Substitutions in a minibinder against a DUF3168 protein

The target was a DUF3168 domain-containing protein from Hyphomicrobiales, with this sequence: MASAGFALQKALFSKLTADAGVTAVLGGARIYDDVPNRAEFPYLTFGQTTERDWSTGSEPGHEHIFTLHVWSRARGRKEADDVMSATAAALHDQALTLDGHRLVNLRHEFSDARREPDGETYHGVARYRAITEPL

The starting minibinder had this sequence: VSDDDDERENRRYRDAGRKILRALARVDREVANAFLTIPTSYGRVNEESFEVILAELVLLLAAR

Folding the sequences together gives this model.
């Protein structure tokens, strides 16, 4: 049984791991829900997802607000920014194939990057909004 | 006009806007996406401003 949220995350994973621009800036398909031991930088992780009702009077639908997180150990923010830009290019206004659902739209909302307190890691956060409907 | 009447009318317009956007996306997602980039007096078109645009079109047609 695939909820709308799970169907969306599965489709996002498939889209990003297959995207040449994204995998080039990451140096591979380094996209995780669970980060493996000894994961190499840079990498992307799925963040929190908020799912809300987006139904009409006649048809069910969902709104999803979610984040993607970039983890970088380059000497500056450029690598994190490049990953977030490639990710947005792969997702913003693009199609996805969802299991049991249809993507109505998918849009990037904002990105931000900060140096972590360890002084070695840059953490990028990109927020997205998607509308889905069941098939 | 009461707060309940305003909320009911807003729900109607929101419902209609959602239906139209979803119908456009089913036919051609690129057309639906283009609609969301049209600038208005309230900024760029989005799901909620879609309702405002439709209401203004209805009013313009009714004025004829």
């Amino acid at each position: 049984m695939a909820s709308a949220g799970f169907a969306l995350q599965k489709a996002l994973f498939s889209k990003l791991t297959a995207d040449a621009g994204v995998t080039a800036v990451l140096g591979g398909a380094r996209i995780y829900d669970d980060v493996p031991n000894r994961a190499e930088f840079p990498y992307l992780t799925f963040g929190q997802t908020t799912e809300r009702d987006w139904s009409t009077g006649s048809e069910p639908g969902h709104e999803h607000i979610f984040t993607l997180h970039v983890w970088s150990r380059a000497r500056g923010r450029k690598e994190a920014d490049d990953v977030m830009s490639a990710t947005a290019a792969a997702l913003h206004d693009q199609a996805l194939t969802l299991d049991g659902h249809r993507l109505v739209n998918l849009r990037h909302e904002f990105s931000d990057a900060r140096r972590e307190p360890d002084g070695e890691t840059y953490h990028g956060v990109a927020r997205y909004r998607a509308i889905t409907e069941p098939l | 006009v009461s707060d309940d009447d305003d909320e009911r009318e807003n729900r109607r317009y929101r419902d209609a806007g959602r239906k139209i956007l979803r119908a456009l996306a089913r036919v051609d997602r690129e057309v639906a996406n283009a609609f969301l980039t049209i600038p208005t007096s309230y900024g760029r078109v989005n799901e909620e401003s879609f309702e405002v645009i439709l209401a203004e079109l209805v009013l313009l047609l009714a004025a004829r």

Every structure and binding outcome described here was computed rather than measured.

Round 1. We began with asparagine in place of the binder's Arg26, and predicted binding was weaker than for the starting design. From the first helix, the arginine had formed salt bridges with the target's Glu59 and Glu133 while lying against its like-charged Arg102. Asparagine is short and neutral, so it probably gave up those attractions, although the variant could not be placed reliably. The start remained the running best.

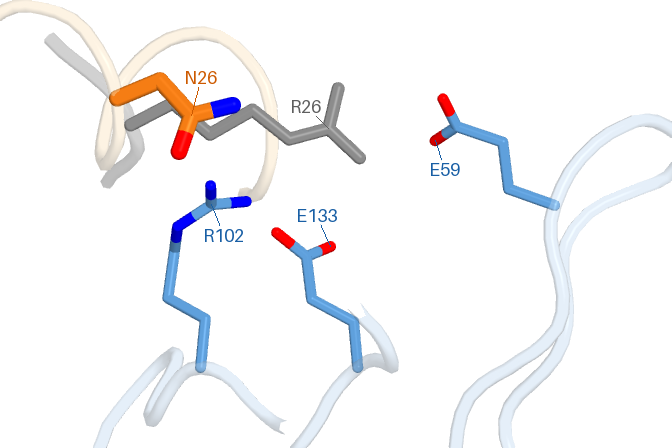
Asparagine (orange) in place of Arg26 (gray), laid onto the earlier pose, with target residues Glu59, Arg102 and Glu133 in blue. Each close-up shows one of several predicted models, with close polar atoms joined by dashes; only those that persist from model to model count as bonds in the text.

Round 2. With tyrosine in place of Arg22, also on the first helix, computed binding went down sharply. Arg22 had rested against the target's Trp54, Thr56, Val104 and Glu133, pairing with that glutamate and hydrogen bonding to the backbone of Trp54 and Pro60. Tyrosine may have been a poor fit there, but no dependable complex emerged to show why.

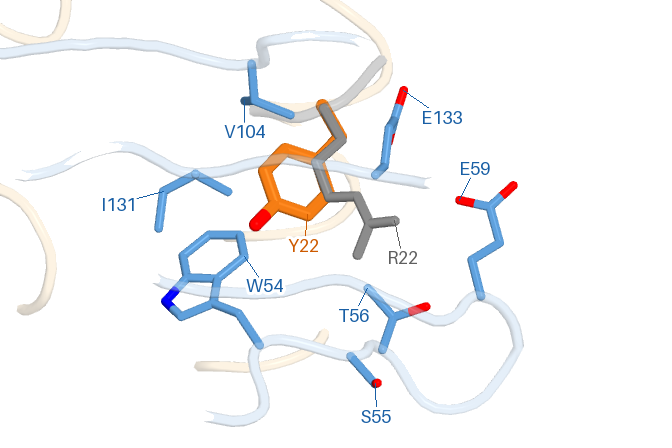
Tyrosine in place of Arg22, laid onto the earlier pose, near target residues including Trp54, Thr56, Val104 and Glu133.

Round 3. Aspartate in place of Asn33, on the second helix, was predicted to be tolerated. The asparagine had hydrogen bonded to the backbone of the target's Asp93. Aspartate traded that for a hydrogen bond to target Asn105 and a salt bridge with Arg107, but brought its negative charge close to Asp93. The binder's Arg22 also came against target Glu59. Gains and costs seemed to cancel, and the substitution was not kept.

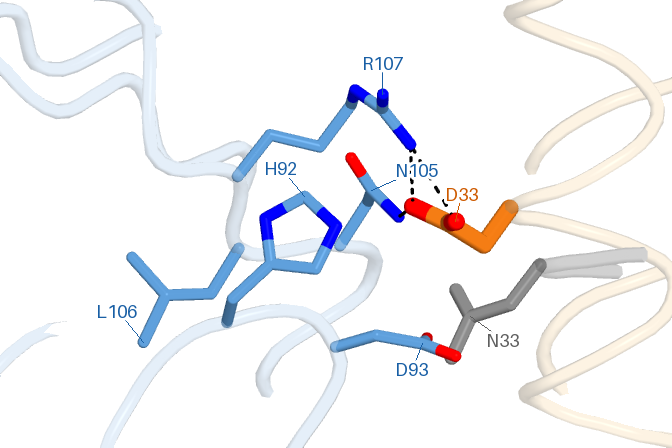
Aspartate in place of Asn33, with target residues including Asp93, Asn105 and Arg107.

Round 4. Valine in place of Arg26 made the design far less likely to bind, by the model, and left its position on the target uncertain. A small hydrocarbon side chain has neither the reach nor the charge to pair with the target's Glu59 and Glu133, which plausibly accounted for the loss.

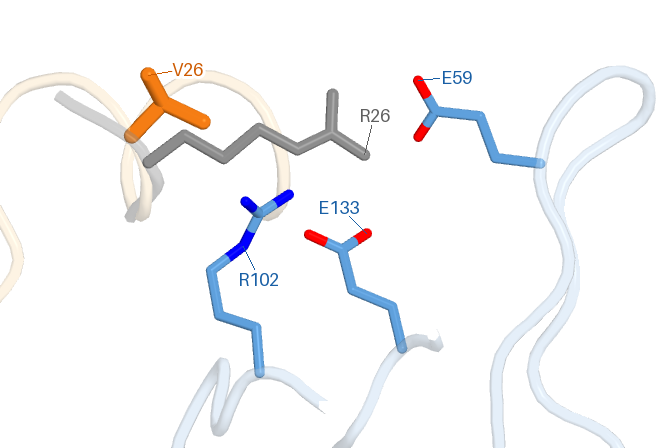
Valine in place of Arg26, beside the target's Glu59, Arg102 and Glu133.

Round 5. Next came threonine in place of Arg22, and predicted binding was much weaker. No trustworthy bound arrangement was found. Threonine was probably too short to span the surface that arginine had covered, from the target's loop at Trp54 to its strand residues Val104 and Glu133.

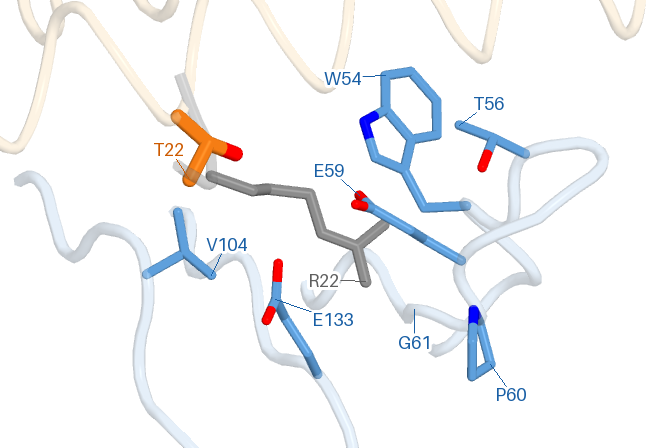
Threonine in place of Arg22, with target residues including Trp54, Pro60, Val104 and Glu133.

Round 6. The variant with isoleucine in place of Arg22 underperformed badly in silico, and its placement was unreliable. Isoleucine could make none of arginine's polar bonds, and its compact, branched shape may have covered the target's Trp54 and Val104 poorly. Hydrophobicity alone was apparently insufficient.

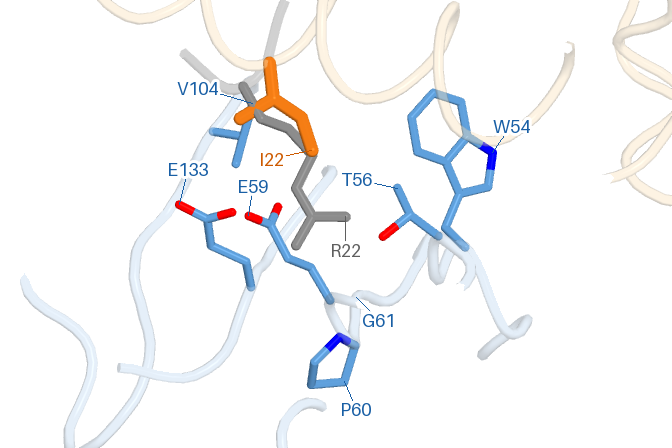
Isoleucine in place of Arg22, among target residues including Trp54, Thr56, Val104 and Glu133.

Round 7. This round combined glutamine in place of Asp15, valine in place of Arg22 and tyrosine in place of Asn33. Computed binding went down steeply, with no convincing complex. Asp15 had touched the target's Thr56 and bonded to the backbone of Gly57, while Asn33 had engaged its Asp93. Valine resembled the branched residues that had fared poorly at position 22, but the blame could not be divided.

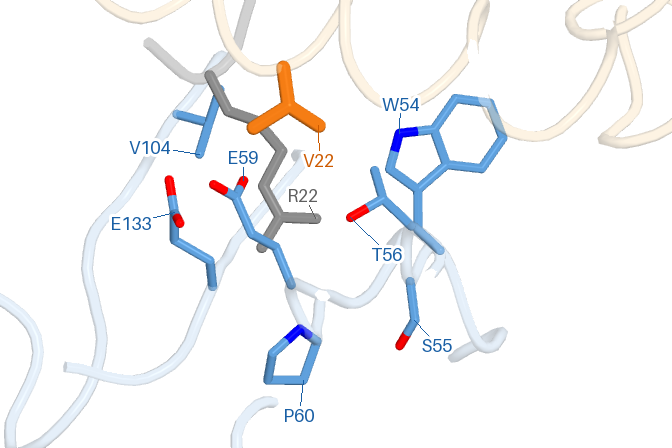
Valine in place of Arg22, with target residues including Trp54, Glu59, Val104 and Glu133.

Round 8. Tyrosine in place of Lys19, on the first helix, left predicted binding about the same. Lysine had leaned on the target's Thr56, which tyrosine only grazed, while the binder's Arg22 gained contact with target Glu59. The lysine's packing therefore seemed a minor contribution. The starting design was still the running best.

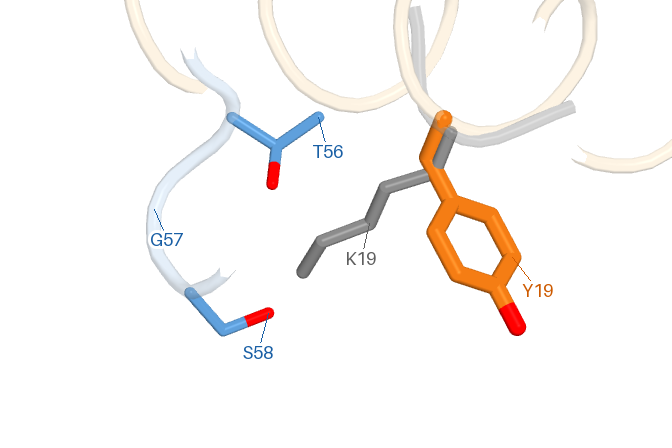
Tyrosine in place of Lys19, near the target's Thr56, Gly57 and Ser58.

Round 9. Arginine in place of Thr40, on the second helix, was predicted to be advantageous, and this variant became the running best. The substitution added length and positive charge, but neither residue made a consistent contact with the target, so the contacts did not explain the gain.

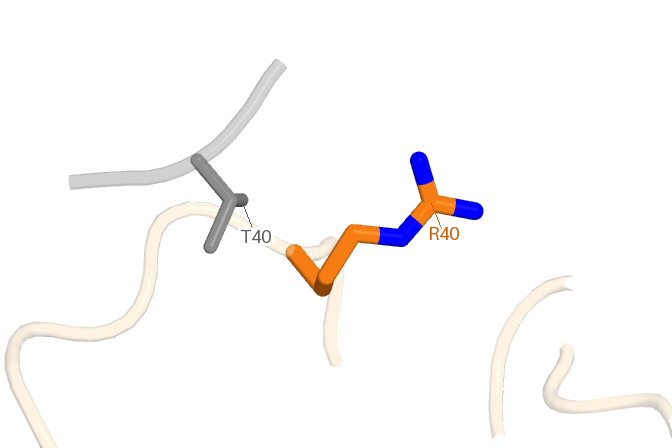
Arginine in place of Thr40, with the old binder laid onto the new pose and no target residue close enough to draw.

Round 10. Leucine in place of Arg18 came together with lysines in place of Arg26 and Arg29. By the model, the result was much less likely to bind than the running best. Arg18 had lain against the target's Trp54 and bonded to the backbone of Ser55. Arg29, on the second helix, had touched target Ala95 and bonded to the backbone of Leu103 and Val104. The lysines preserved charge but lacked arginine's broad hydrogen-bonding tip, perhaps disturbing those bonds or the salt bridges at position 26. Without a reliable structure or separate variants, the cause stayed open.

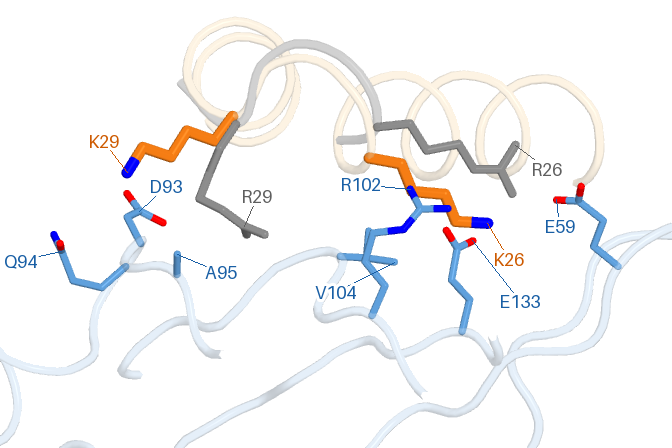
Lysines in place of Arg26 and Arg29, laid onto the earlier pose, with target residues including Glu59, Ala95, Val104 and Glu133.

Round 11. With glycine in place of Asp15, glutamate in place of Arg26 and arginine in place of Asn33, predicted binding was far weaker, and the binder had no well-defined placement. Glycine can loosen a helix, glutamate would face the target's acidic Glu59 and Glu133, and arginine might disrupt the bonds Asn33 made to target Asp93 and Asn105. Any of these could have contributed.

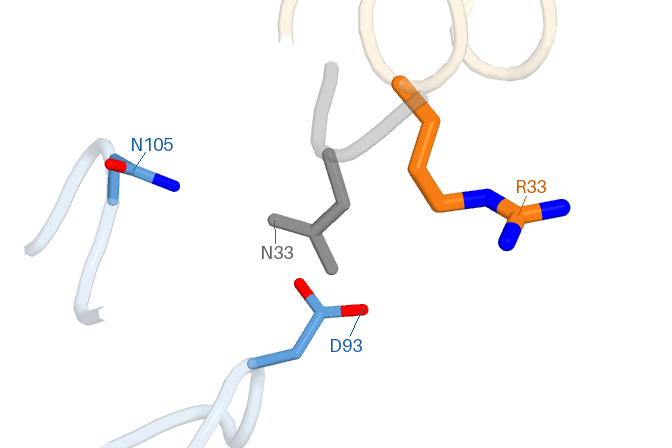
Arginine in place of Asn33, beside the target's Asp93 and Asn105.

Round 12. With phenylalanine in place of Arg22, computed binding went up, and the substitution joined Arg40 in the running best. Arginine's backbone hydrogen bonds and its salt bridges to target Glu59 and Glu133 disappeared, and the ring settled against the target's Trp54, Thr56, Glu59, Val104 and Glu133. A broad, flat group may have covered this patch as threonine and isoleucine could not. Tyrosine's extra hydroxyl perhaps lacked room or a partner, although tyrosine had been tried without Arg40.

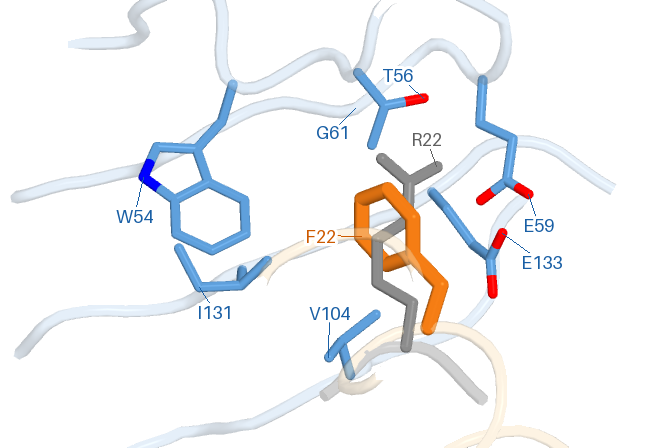
Phenylalanine in place of Arg22, among target residues including Trp54, Thr56, Glu59, Val104 and Glu133.

Round 13. Phenylalanine in place of Pro39, on the second helix, performed about as well as the running best in silico and was not carried forward. Proline had made no lasting contact, and the ring merely brushed the target's Trp54. Elsewhere, the binder's Leu36 met target Ile131, its Thr37 hydrogen bonded to target Arg107, and its Arg40 paired with target Glu63. These additions brought no clear predicted benefit.

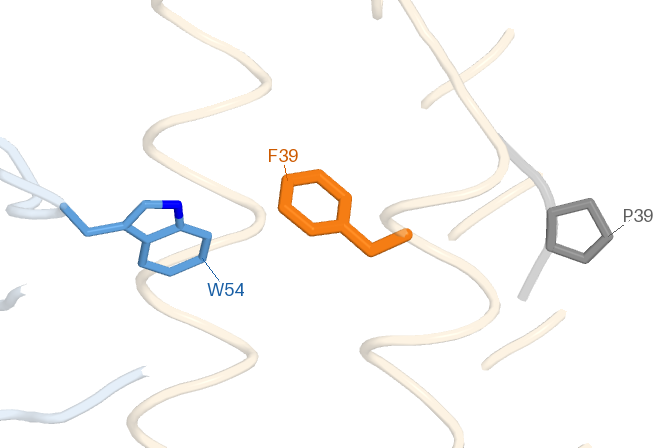
Phenylalanine in place of Pro39, near the target's Trp54, with the old binder laid onto the new pose.

Round 14. Proline in place of Thr37, on the same helix, was predicted to be severely damaging. Threonine had only skimmed the target's Arg107, whereas proline sat against it, so the contacts offered no explanation. Proline lacks a backbone hydrogen-bond donor and may have strained the helix in this sequence, which still had Pro39 nearby.

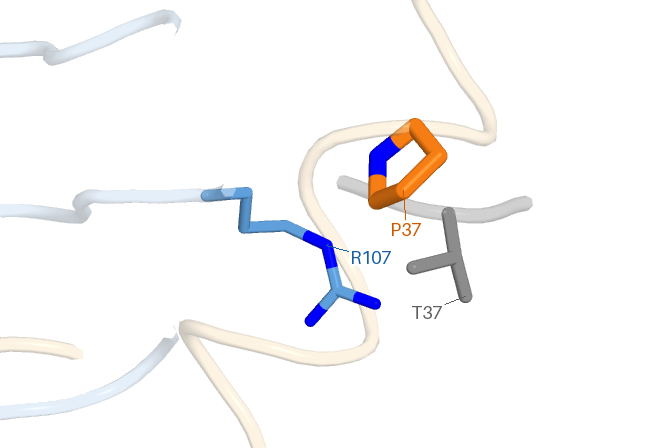
Proline in place of Thr37, beside the target's Arg107, with the old binder laid onto the new pose.

Round 15. Isoleucine in place of Arg18, on the first helix, sent computed binding far down, and no credible complex was obtained. The long arginine had reached along the target's Trp54 and hydrogen bonded to the backbone of Ser55. A shorter, nonpolar side chain probably could not engage that loop in the same way.

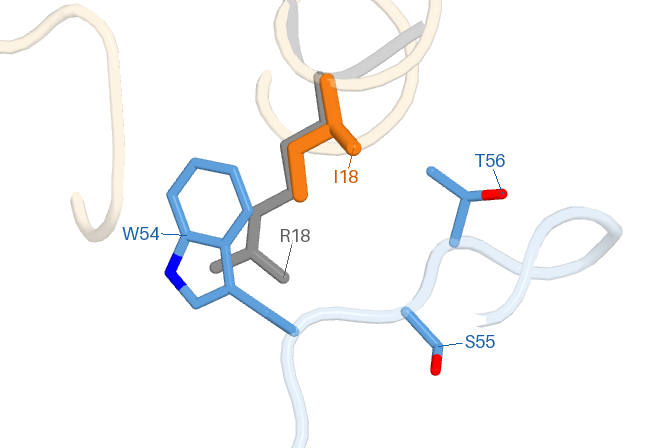
Isoleucine in place of Arg18, near the target's Trp54, Ser55 and Thr56.

Round 16. This variant carried lysine in place of Arg18, proline in place of Thr37 and phenylalanine in place of Pro39. It outperformed the running best in silico by a wide margin, and all three substitutions were kept. Lys18 lost the bond to target Ser55 but lay against Trp54 and Thr56. Pro37 rested on target Arg107, and Phe39 lightly touched target Trp54. The binder's Leu36 reached target Ile131, and its Arg40 formed a salt bridge with target Glu63, despite the like charge of Arg129 nearby. Alone, Pro37 had been very damaging and Phe39 neutral, while Lys18 was untested. Perhaps the helix accepted a proline at 37 once the one at 39 was gone, but the credit belonged to the combination.

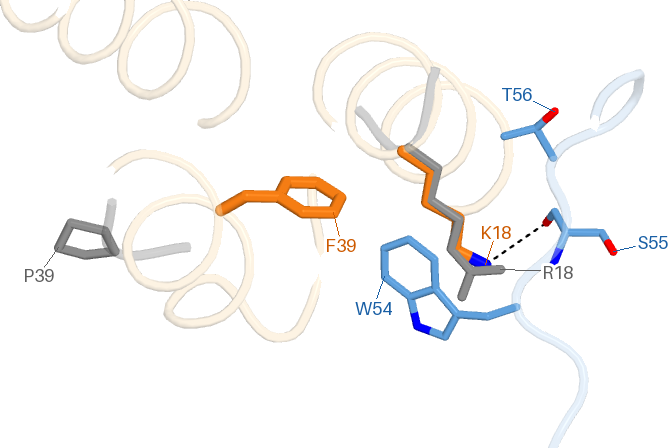
Lysine in place of Arg18 and phenylalanine in place of Pro39, with the target's Trp54, Ser55 and Thr56.

Round 17. Leucine in place of Asp15 made predicted binding much weaker, and the binding geometry became uncertain. Aspartate had sat against the target's Thr56 and hydrogen bonded to the backbone of Gly57. Leucine's side chain cannot make such a bond, which suggested that this part of the loop preferred a polar partner.

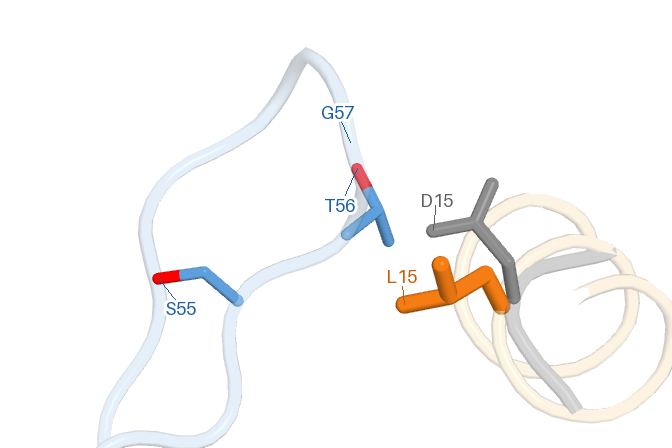
Leucine in place of Asp15, laid onto the earlier pose, with the target's Ser55, Thr56 and Gly57.

Round 18. With tyrosine in place of Leu21, on the first helix, the design was far less likely to bind, by the model. Leucine had nestled against the target's hydrophobic Trp54 and Val104. A larger ring with a polar tip may have crowded that spot, though the predicted complex was too doubtful to confirm it.

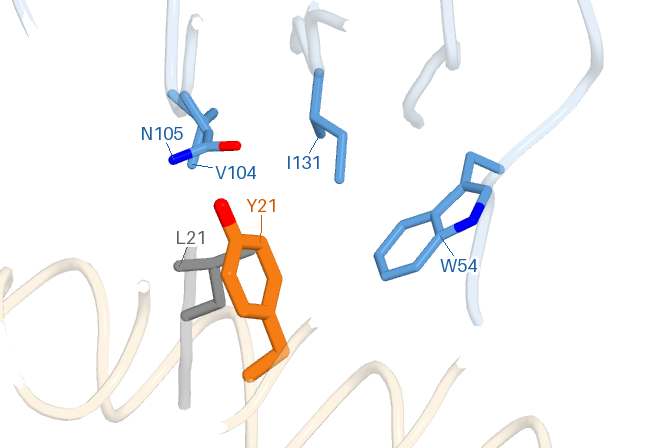
Tyrosine in place of Leu21, among the target's Trp54, Val104, Asn105 and Ile131.

Round 19. Glutamine in place of Arg14, alanine in place of Lys18 and aspartate in place of Pro37 were together predicted to be highly damaging, and no reliable placement remained. Arg14, on the first helix, had made no persistent contact. Alanine would remove most of Lys18's packing against target Trp54 and Thr56, and aspartate would change the surface meeting target Arg107. These effects could not be separated, and the running best stood.

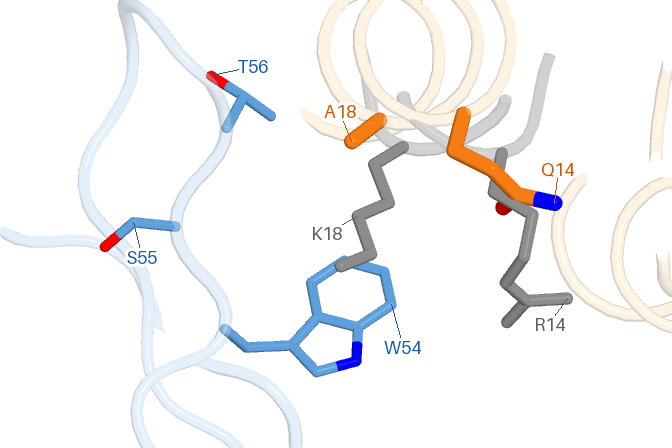
Alanine in place of Lys18 and glutamine in place of Arg14, with the target's Trp54, Ser55 and Thr56.

The best design overall was that of round 16, which differed from the start by Lys18, Phe22, Pro37, Phe39 and Arg40. Its predicted binding was far stronger than the start's, and its interface was modelled with confidence.

Its sequence was: VSDDDDERENRRYRDAGKKILFALARVDREVANAFLPIFRSYGRVNEESFEVILAELVLLLAAR

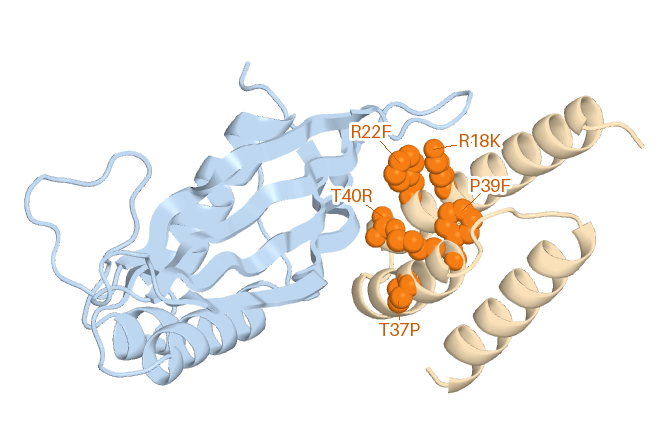
The whole final complex, with the target pale blue, the binder pale orange and the side chains that differ from the start as orange spheres.

What, then, did this target want from a binder? The predictions favored a hydrophobic center on the first helix, with Leu21 and Phe22 covering the target's Trp54 and Val104, and the small Ala25 beside that valine. Around it they favored Asp15 bonding to the target's loop backbone, a long, positive side chain at 18, and Arg26 pairing with target Glu59 and Glu133.

On the second helix, the favored design used Arg29 and Asn33 for hydrogen bonds to the target's backbone, Leu36 against target Asn105 and Ile131, and Arg40 opposite target Glu63. Positions 19, 33 and 39 each tolerated a single substitution, while Pro37 was favored only together with Lys18 and Phe39.

The predictions argued against leucine at 15, isoleucine at 18, tyrosine at 21 or 22, short branched residues at 22, short neutral residues at 26, and adding a proline at 37 on its own.